Recognition of PqqD by an antibody Fv

The target is the bacterial pyrroloquinoline quinone biosynthesis peptide chaperone PqqD: MEISPVPNDGAAADPAATPRPTPPAVPPSGHPALSRHVRMRFDRTRERYVLLGPESVIVLNPTGADILGLCDGQRTVSDVAAELQGRYDRVVDDEVATFLARLVANRCVEIDDGP

The starting Fv, numbered sequentially along each chain, is: VH: QVQLVQSGAEVKKPGSSVKVSCKASGYDLYNGHLHWVRQAPGQGLEWIGYINQDFDATEYNQKFKDKATITADESTNTAYMELSSLRSEDTAVYYCARLRRKKSYWGQGTLVTVSS VL: DIQMTQSPSTLSASVGDRVTITCSASSSSNNLHWYQQKPGKAPKLLIYTTKYLASGVPARFSGSGSGTEFTLTISSLQPDDFATYYCHQMSLFPYTFGQGTKVEVK

Predicted starting complex, target first:
């Protein structure tokens, strides 16, 4: 059940598409994962993956879904970018970092960066 | 406390299939990745693949993509790995594992023996 | 695939010895882990992310390295340390293990 407004195009934007004002940078050595109470599901009506929080829904584009599918708390931000560089045959480091920074600001992603 | 409890040992004939289960407790499968790893007798560890319940998606080591099928049942918090077209070379202990950065949790292993 | 080559394959040692195991990756990895395995048991995480001790792991274990070359060191081998050790990279699919290093009684 969707309980909150769908974010505007900027909030759900493809991390490779449009630069936005960036929250504080995520460290390349950090290990991203979805926050404990956030789930990602394919929504057949929207034909998009969505992030489901307790009271919110964020619509993802295909690149955002690919990034989050690699965020297993093991891979670093750099590892995620490198995997997608191989898949897309282009450099995506800044796009990955920018997208993850927005999701950290929205409390959808947590980054483990330390001992 | 995170625990992974696997189904019991199986003895199978060549050409058949087997489905190994891995029931998770103390953590929800949709909250991360569950990996499968095998170890043939006297051999090292081989990563088979994982399922990510958050994305309803699987990734496989290319070596196993036509051998293994990884699934999960969210309602029972149980993951499965089916091995098809079994051969004697598939004889191994199969582990499920939650591989967190700072901690790993492993099932007890399931011995699958393939013999005539 | 990233190839992970451990050296040596087998190591004979006595209690009290300094033991060094190396792991060489065919391409750079920033996400390398070390596991210990005893017969009939699942692997146990020792070192995560090259150099950090997992919870409950004795301080005699240490890890180091960068890029393609990594080392696990046991500063003074104890009876409980006779086991097989694996390096494991989780940077790029497939997540490959080294072939293992068996540390056995001299």
């Amino acid at each position: 059940m969707e309980i909150s407004p769908v974010p505007n195009d900027g909030a759900a934007a493809d991390p490779a598409a449009t630069p936005r004002p960036t929250p504080p940078a995520v460290p390349p050595s950090g290990h991203p994962a979805l926050s404990r109470h956030v789930r990602m599901r394919f929504d057949r009506t929207r034909e998009r993956y969505v992030l489901l929080g307790p009271e919110s829904v964020i619509v993802l584009n295909p690149t955002g879904a690919d990034i989050l599918g690699l965020c297993d708390g093991q891979r670093t931000v750099s590892d995620v970018a490198a995997e997608l560089q191989g898949r897309y045959d282009r450099v995506v480091d800044d796009e990955v970092a920018t997208f993850l920074a927005r999701l950290v600001a929205n409390r959808c992603v947590e980054i483990d960066d330390g001992p | 406390q995170v625990q992974l409890v696997q189904s019991g040992a199986e003895v199978k004939k060549p050409g058949s299939s087997v489905k190994v289960s891995c029931k998770a407790s103390g953590y929800d499968l949709y909250n991360g990745h569950l990996h499968w790893v095998r170890q043939a007798p006297g051999q090292g560890l081989e990563w088979i693949g994982y399922i990510n319940q958050d994305f309803d998606a699987t990734e496989y080591n290319q070596k196993f993509k036509d051998k293994a099928t990884i699934t999960a049942d969210e309602s029972t918090n149980t993951a499965y790995m089916e091995l098809s077209s079994l051969r004697s070379e598939d004889t191994a202990v199969y582990y499920c594992a939650r591989l967190r950065r700072k901690k790993s949790y492993w099932g007890q292993g399931t011995l699958v023996t393939v013999s005539s | 695939d990233i190839q992970m080559t451990q050296s040596p394959s087998t190591l004979s040692a006595s209690v009290g010895d300094r033991v060094t195991i190396t792991c060489s990756a065919s391409s750079s990895s920033n996400n390398l882990h070390w596991y210990q395995q005893k017969p009939g048991k699942a692997p146990k995480l020792l070192i995560y992310t090259t150099k950090y001790l997992a919870s409950g792991v004795p301080a005699r274990f240490s890890g180091s390295g960068s890029g393609t070359e990594f080392t696990l060191t046991i500063s003074s081998l104890q009876p409980d340390d006779f086991a097989t050790y694996y390096c494991h990279q989780m940077s790029l699919f497939p997540y490959t293990f080294g072939q293992g290093t068996k540390v056995e009684v001299k």

All structures and outcomes described here come from computation, not from experiment.

Two edits are made to the binder, heavy-chain R101K and light-chain L92K, and the predicted outcome for binding is a steep decline. In the parent, the best design so far, heavy-chain Arg101 forms a salt bridge with target Asp112 and hydrogen-bonds to His31 and the Gly114 backbone, while light-chain Leu92 only grazes target Glu83. The variant has no reliable pose. Lysine keeps the charge but may lack the spread of donors that arginine offers. Neither edit is kept.

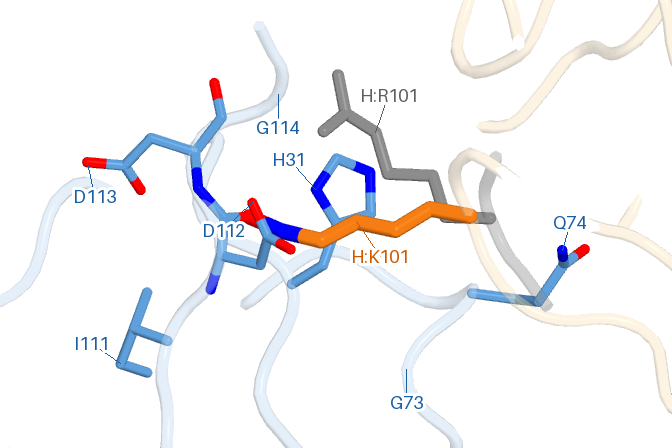
Heavy-chain R101K near target His31, Asp112 and Gly114, with the old side chain gray, the new one orange and target residues blue. Each close-up shows one of several predicted models, with close polar atoms joined by dashes; the discussion ignores those that don't recur across predictions.

Under heavy-chain F55W and light-chain L92F/Y95P, interaction with the target is expected to be strongly disfavoured. Heavy-chain Phe55 lies against target Leu34, Met40, Leu68 and Gly69, and light-chain Tyr95 hydrogen-bonds to target Asp72 and Arg75. No convincing complex emerges. Tryptophan may be too bulky for the patch, and proline has no hydroxyl to offer. The parent stands.

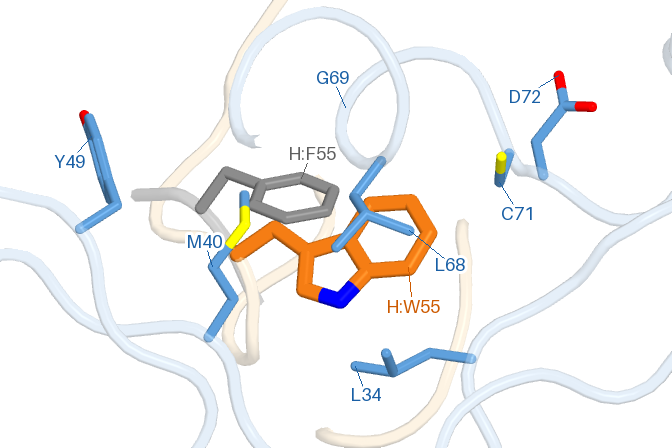
Heavy-chain F55W near target Leu34, Met40, Leu68 and Gly69.

The verdict on heavy-chain A57K with light-chain N30R is improved predicted binding. Neither old residue makes steady contact, whereas heavy-chain Lys57 brushes target Tyr49, Ala65 and Gly69, and light-chain Arg30 just reaches target Thr76, Ser78 and Asp79. Heavy-chain Tyr50 also gains contacts with target Gly69 and Asp72. Longer reach and a positive charge near Asp79 may both help. This variant becomes the parent.

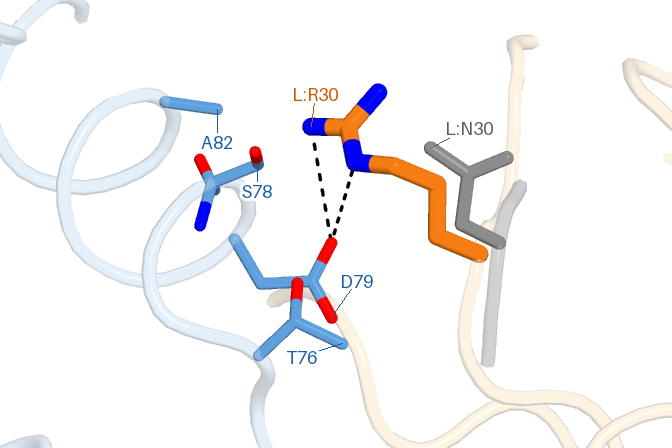
Light-chain N30R near target Thr76, Ser78 and Asp79.

The modelled outcome of heavy-chain Q53L/D54K with light-chain F93Y is a large loss of engagement. Both new heavy-chain residues bond through their backbones to target Arg41, as Asp54 already does, and Lys54 adds contacts with target Leu34 and Met40. Light-chain Tyr93 hydrogen-bonds to target Arg75 but gives up the phenylalanine's contacts with Leu70 and Glu83, which may outweigh those gains. The edits are dropped.

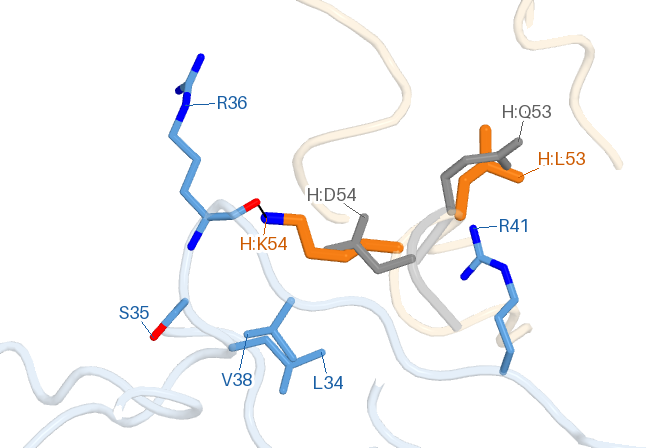
Heavy-chain Q53L/D54K near target Leu34, Val38 and Arg41.

Heavy-chain E59W with light-chain F93I reduces predicted affinity. Heavy-chain Trp59 rests on target Leu70 and Arg87, where glutamate only skims Arg87. Light-chain Ile93, however, makes glancing contacts in place of the ring's packing against target Leu70, Arg75 and Glu83. A branched side chain probably covers this surface less well than a flat one, and the parent is retained.

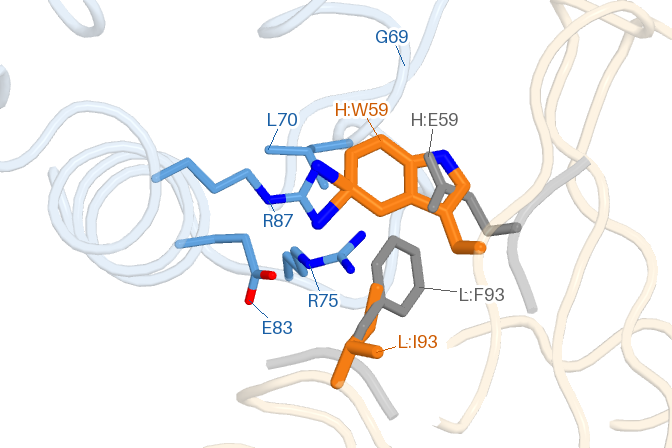
Light-chain F93I and heavy-chain E59W near target Leu70, Arg75, Glu83 and Arg87.

The computed affinity conferred by heavy-chain D54N and light-chain Y48L/S91I trails far behind that of the parent. Light-chain Ser91 hydrogen-bonds to target Asp79, which an isoleucine side chain cannot do. Light-chain Leu48 meets target His31 and Gln74 instead of Pro115, and heavy-chain Asn54 bonds to the target Met40 backbone. The whole pose shifts, so the cause is hard to localize. The variant is set aside.

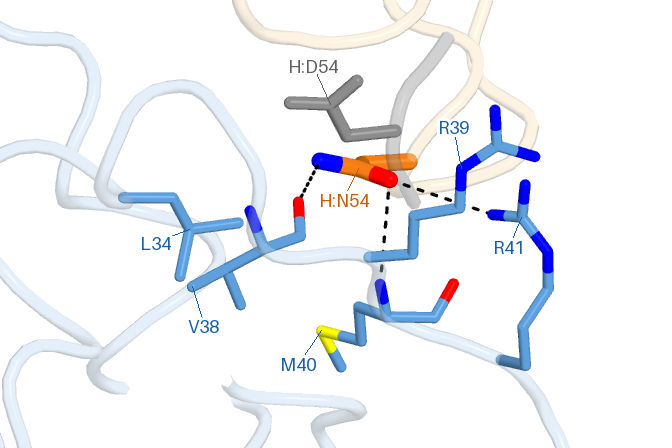
Heavy-chain D54N near target Leu34, Met40 and Arg41.

The heavy chain next receives Q53L/F55L/R100E, and the predicted outcome is an improvement. Leu53 gains a backbone hydrogen bond to target Arg41. Leu55 sits against target Leu34, Gly69 and Asp72, where the parent's phenylalanine meets Met40 and Gly69, and Glu100 loses a backbone bond to target Gln74. Heavy-chain Tyr50 now hydrogen-bonds to target Asp72. A smaller hydrophobic residue may let the CDR-H2 loop settle better, though no edit is isolated. All three are carried forward.

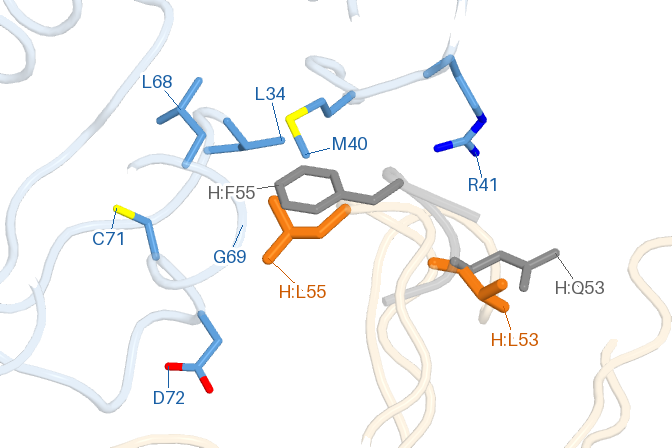
Heavy-chain Q53L/F55L near target Leu34, Arg41, Gly69 and Asp72.

With heavy-chain R101Q and light-chain N31Q/Y52L, the modelled interaction is heavily disfavoured. In the parent, light-chain Asn31 bonds to the target Gln74 backbone and light-chain Tyr52 leans on target Pro115. The variant cannot be placed with confidence, but neutral glutamine cannot replace the salt bridge from heavy-chain Arg101 to target Asp112, a plausible part of the loss. The parent stays.

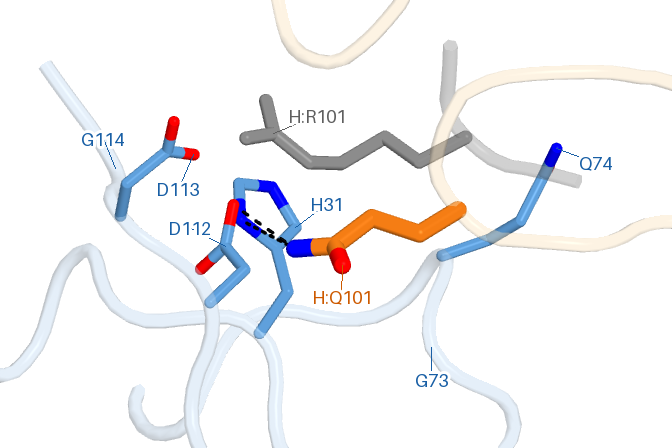
Heavy-chain R101Q near target His31, Asp112 and Gly114.

The verdict on light-chain M90E/L92Y/Y95R is greatly reduced predicted binding. Glu90 loses most of methionine's packing against target Gln74, and Tyr92 finds no steady partner. Arg95 fails to keep tyrosine's hydrogen bonds to target Asp72 and Arg75, and heavy-chain Tyr50 also lets go of that aspartate. Because the target presents both charges here, a neutral hydroxyl may suit it better than a cation. None of the edits is kept.

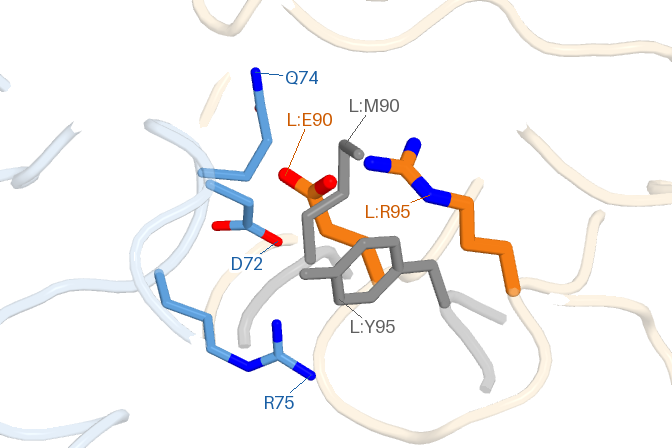
Light-chain M90E/Y95R near target Asp72, Gln74 and Arg75.

For heavy-chain E100D with light-chain Y52R, the computed outcome is a loss of engagement. Heavy-chain Asp100 recovers a backbone bond to target Gln74, and light-chain Arg52 lies on target Pro115 as tyrosine does. The contacts do not explain the decline, although aromatic rings are generally good partners for proline. The parent is unchanged.

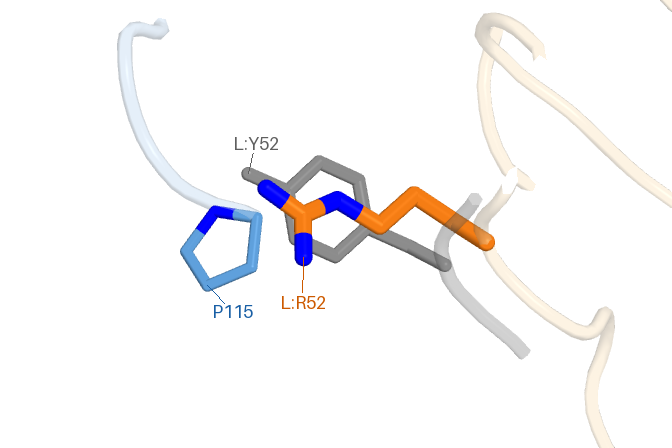
Light-chain Y52R beside target Pro115.

Heavy-chain D54L/R101Q with light-chain T49G sharply reduces expected affinity. In the parent, heavy-chain Asp54 holds target Met40 only backbone to backbone, and light-chain Thr49 hardly reaches target His31. With no dependable pose to inspect, suspicion again falls on removing the heavy-chain arginine that pairs with target Asp112. The edits are discarded.

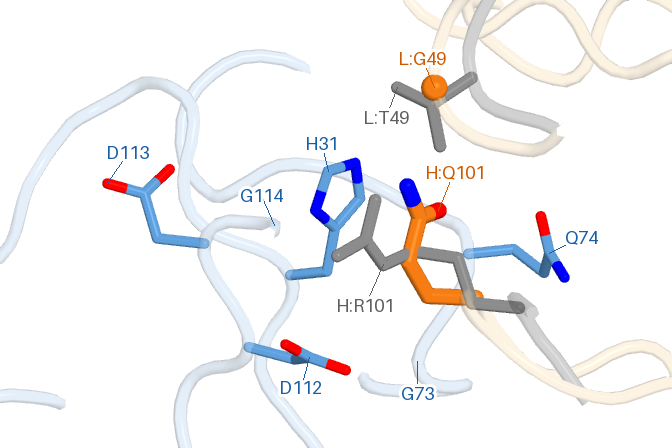
Heavy-chain R101Q and light-chain T49G near target His31, Gln74 and Asp112.

The predicted affinity of heavy-chain L55R/R101L/K102T falls far short of the parent's. Arg101 and Lys102 both form salt bridges with target Asp112, and neither replacement is charged. Arg55 meanwhile puts a charge where leucine packs against target Leu34. Either change could be costly, but no trustworthy structure is obtained, and the parent remains.

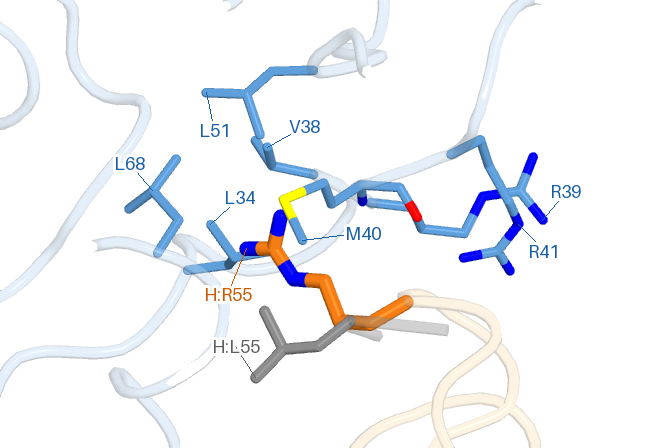
Heavy-chain L55R, laid onto the parent's pose, near target Leu34, Met40 and Leu68.

Heavy-chain L99Y and light-chain N31H/Y48F are introduced, and predicted binding declines steeply. In the parent, the heavy-chain Leu99 backbone and light-chain Asn31 both hydrogen-bond to target Gln74, while light-chain Tyr48 rests on target Pro115. Larger rings may crowd Gln74, although the variant's placement is too uncertain to show this. It is not taken forward.

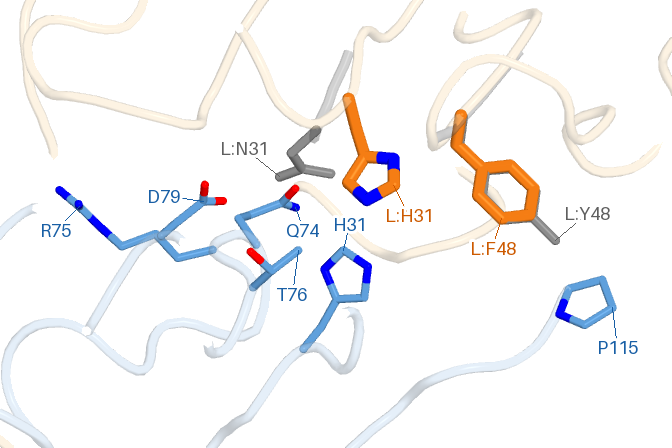
Light-chain N31H/Y48F, laid onto the parent's pose, near target Gln74, Asp79 and Pro115.

Under heavy-chain L55T/E100Q and light-chain L92T, interaction is expected to be disfavoured. Heavy-chain Thr55 meets target Met40 and Tyr49 instead of Leu34, Gly69 and Asp72, and its neighbours lose their backbone bonds to target Met40 and Arg41. Heavy-chain Gln100 regains a backbone bond to target Gln74, while light-chain Thr92 makes no lasting contact. Threonine may be too small and polar to seat the loop as leucine does. The parent stands.

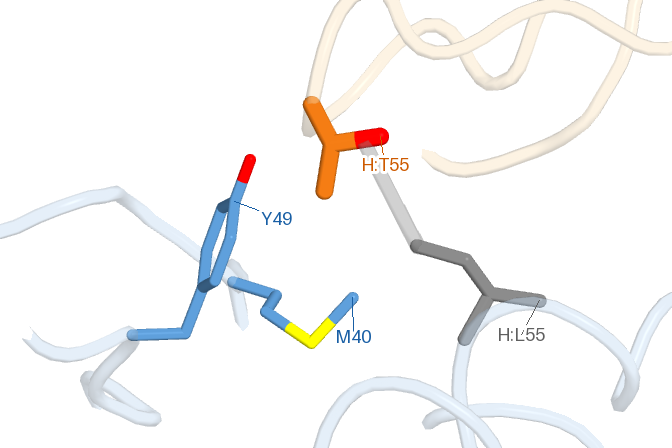
Heavy-chain L55T near target Met40 and Tyr49, with the parent laid onto the new pose.

The verdict on heavy-chain N52Q/R101Y with light-chain Y95W is reduced predicted binding. Heavy-chain Gln52 packs more closely against target Asp72. Heavy-chain Tyr101 keeps contact with target His31 and Gly114 but offers Asp112 a hydrogen bond in place of a salt bridge. Light-chain Trp95 loses the bonds to target Asp72 and Arg75. Tyrosine's partial mimicry of arginine may explain why this loss is milder than in the other variants lacking heavy-chain Arg101. The edits are dropped.

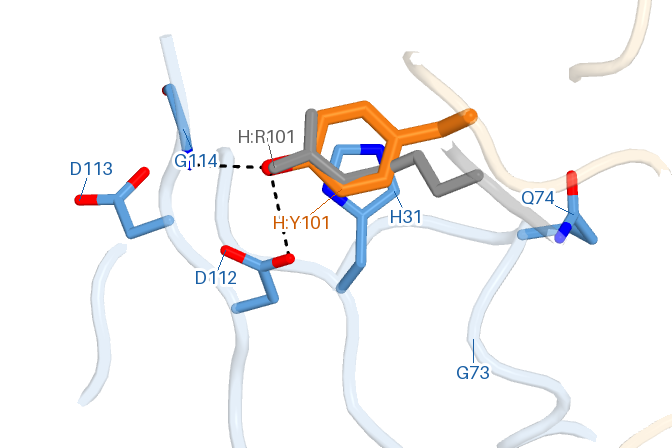
Heavy-chain R101Y near target His31, Asp112 and Gly114.

The modelled outcome of heavy-chain D54K with light-chain L32F/M90L is improved engagement. Heavy-chain Lys54 keeps the backbone pairing with target Met40, adds a backbone bond to Arg41, lies along Leu34 and hydrogen-bonds to the backbones of Ser35, Arg36 and Val38. Its ammonium group can donate to carbonyls, as aspartate cannot. Light-chain residue 32 makes no steady contact before or after, and light-chain Leu90 trades packing against target Gln74 for faint contact with Arg75 and Asp79. Lysine seems the likeliest contributor, and all three edits are kept. Heavy-chain Q53L and D54K have now each appeared in an improved variant, which hints that light-chain F93Y accounts for their earlier loss together.

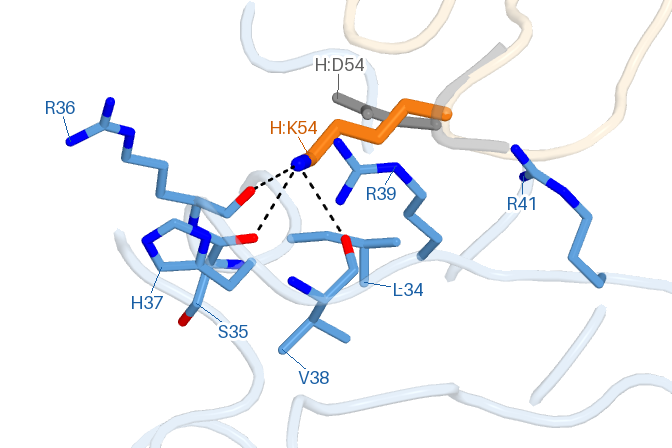
Heavy-chain D54K near target Leu34, Ser35, Arg36 and Val38.

This variant is the best overall and is predicted to bind far better than the starting Fv, through a confidently modelled interface. It carries heavy-chain Q53L/D54K/F55L/A57K/R100E and light-chain N30R/L32F/M90L: VH: QVQLVQSGAEVKKPGSSVKVSCKASGYDLYNGHLHWVRQAPGQGLEWIGYINLKLDKTEYNQKFKDKATITADESTNTAYMELSSLRSEDTAVYYCARLERKKSYWGQGTLVTVSS VL: DIQMTQSPSTLSASVGDRVTITCSASSSSRNFHWYQQKPGKAPKLLIYTTKYLASGVPARFSGSGSGTEFTLTISSLQPDDFATYYCHQLSLFPYTFGQGTKVEVK

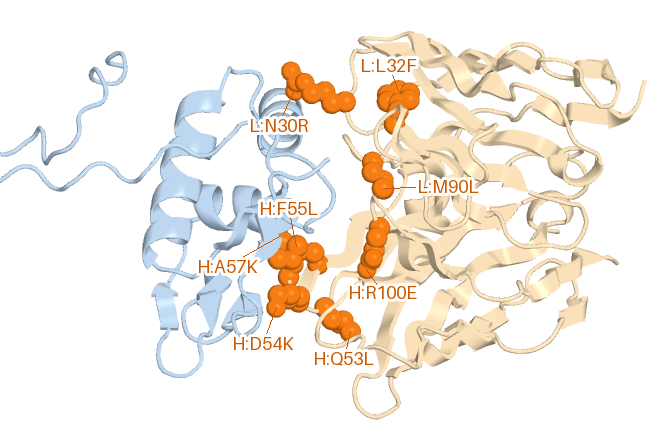
The whole final complex, with the target pale blue, the binder pale orange and side chains that differ from the start as orange spheres.

Because every variant combines edits, the preferences of single positions are inferences. On the heavy chain, the predictions favour arginine at 101, pairing with target Asp112 while bonding to His31 and nearby backbone. They favour lysine at 54 for the target carbonyls of Ser35, Arg36 and Val38, a medium-sized hydrophobic residue at 55 against target Leu34 and Gly69, and a long side chain at 57 reaching target Tyr49. The backbone of that loop is best kept within bonding distance of target Met40 and Arg41.

On the light chain, the predictions favour Asn31 for the target Gln74 backbone, Ser91 for target Asp79, Tyr95 for target Asp72 and Arg75, Phe93 across target Leu70, Arg75 and Glu83, and tyrosines at 48 and 52 against target Pro115. They argue against replacing heavy-chain Arg101, even with lysine, placing a very bulky, charged or small polar residue at heavy-chain 55, altering the ring of light-chain Phe93, or removing the hydroxyls of light-chain Ser91 and Tyr95.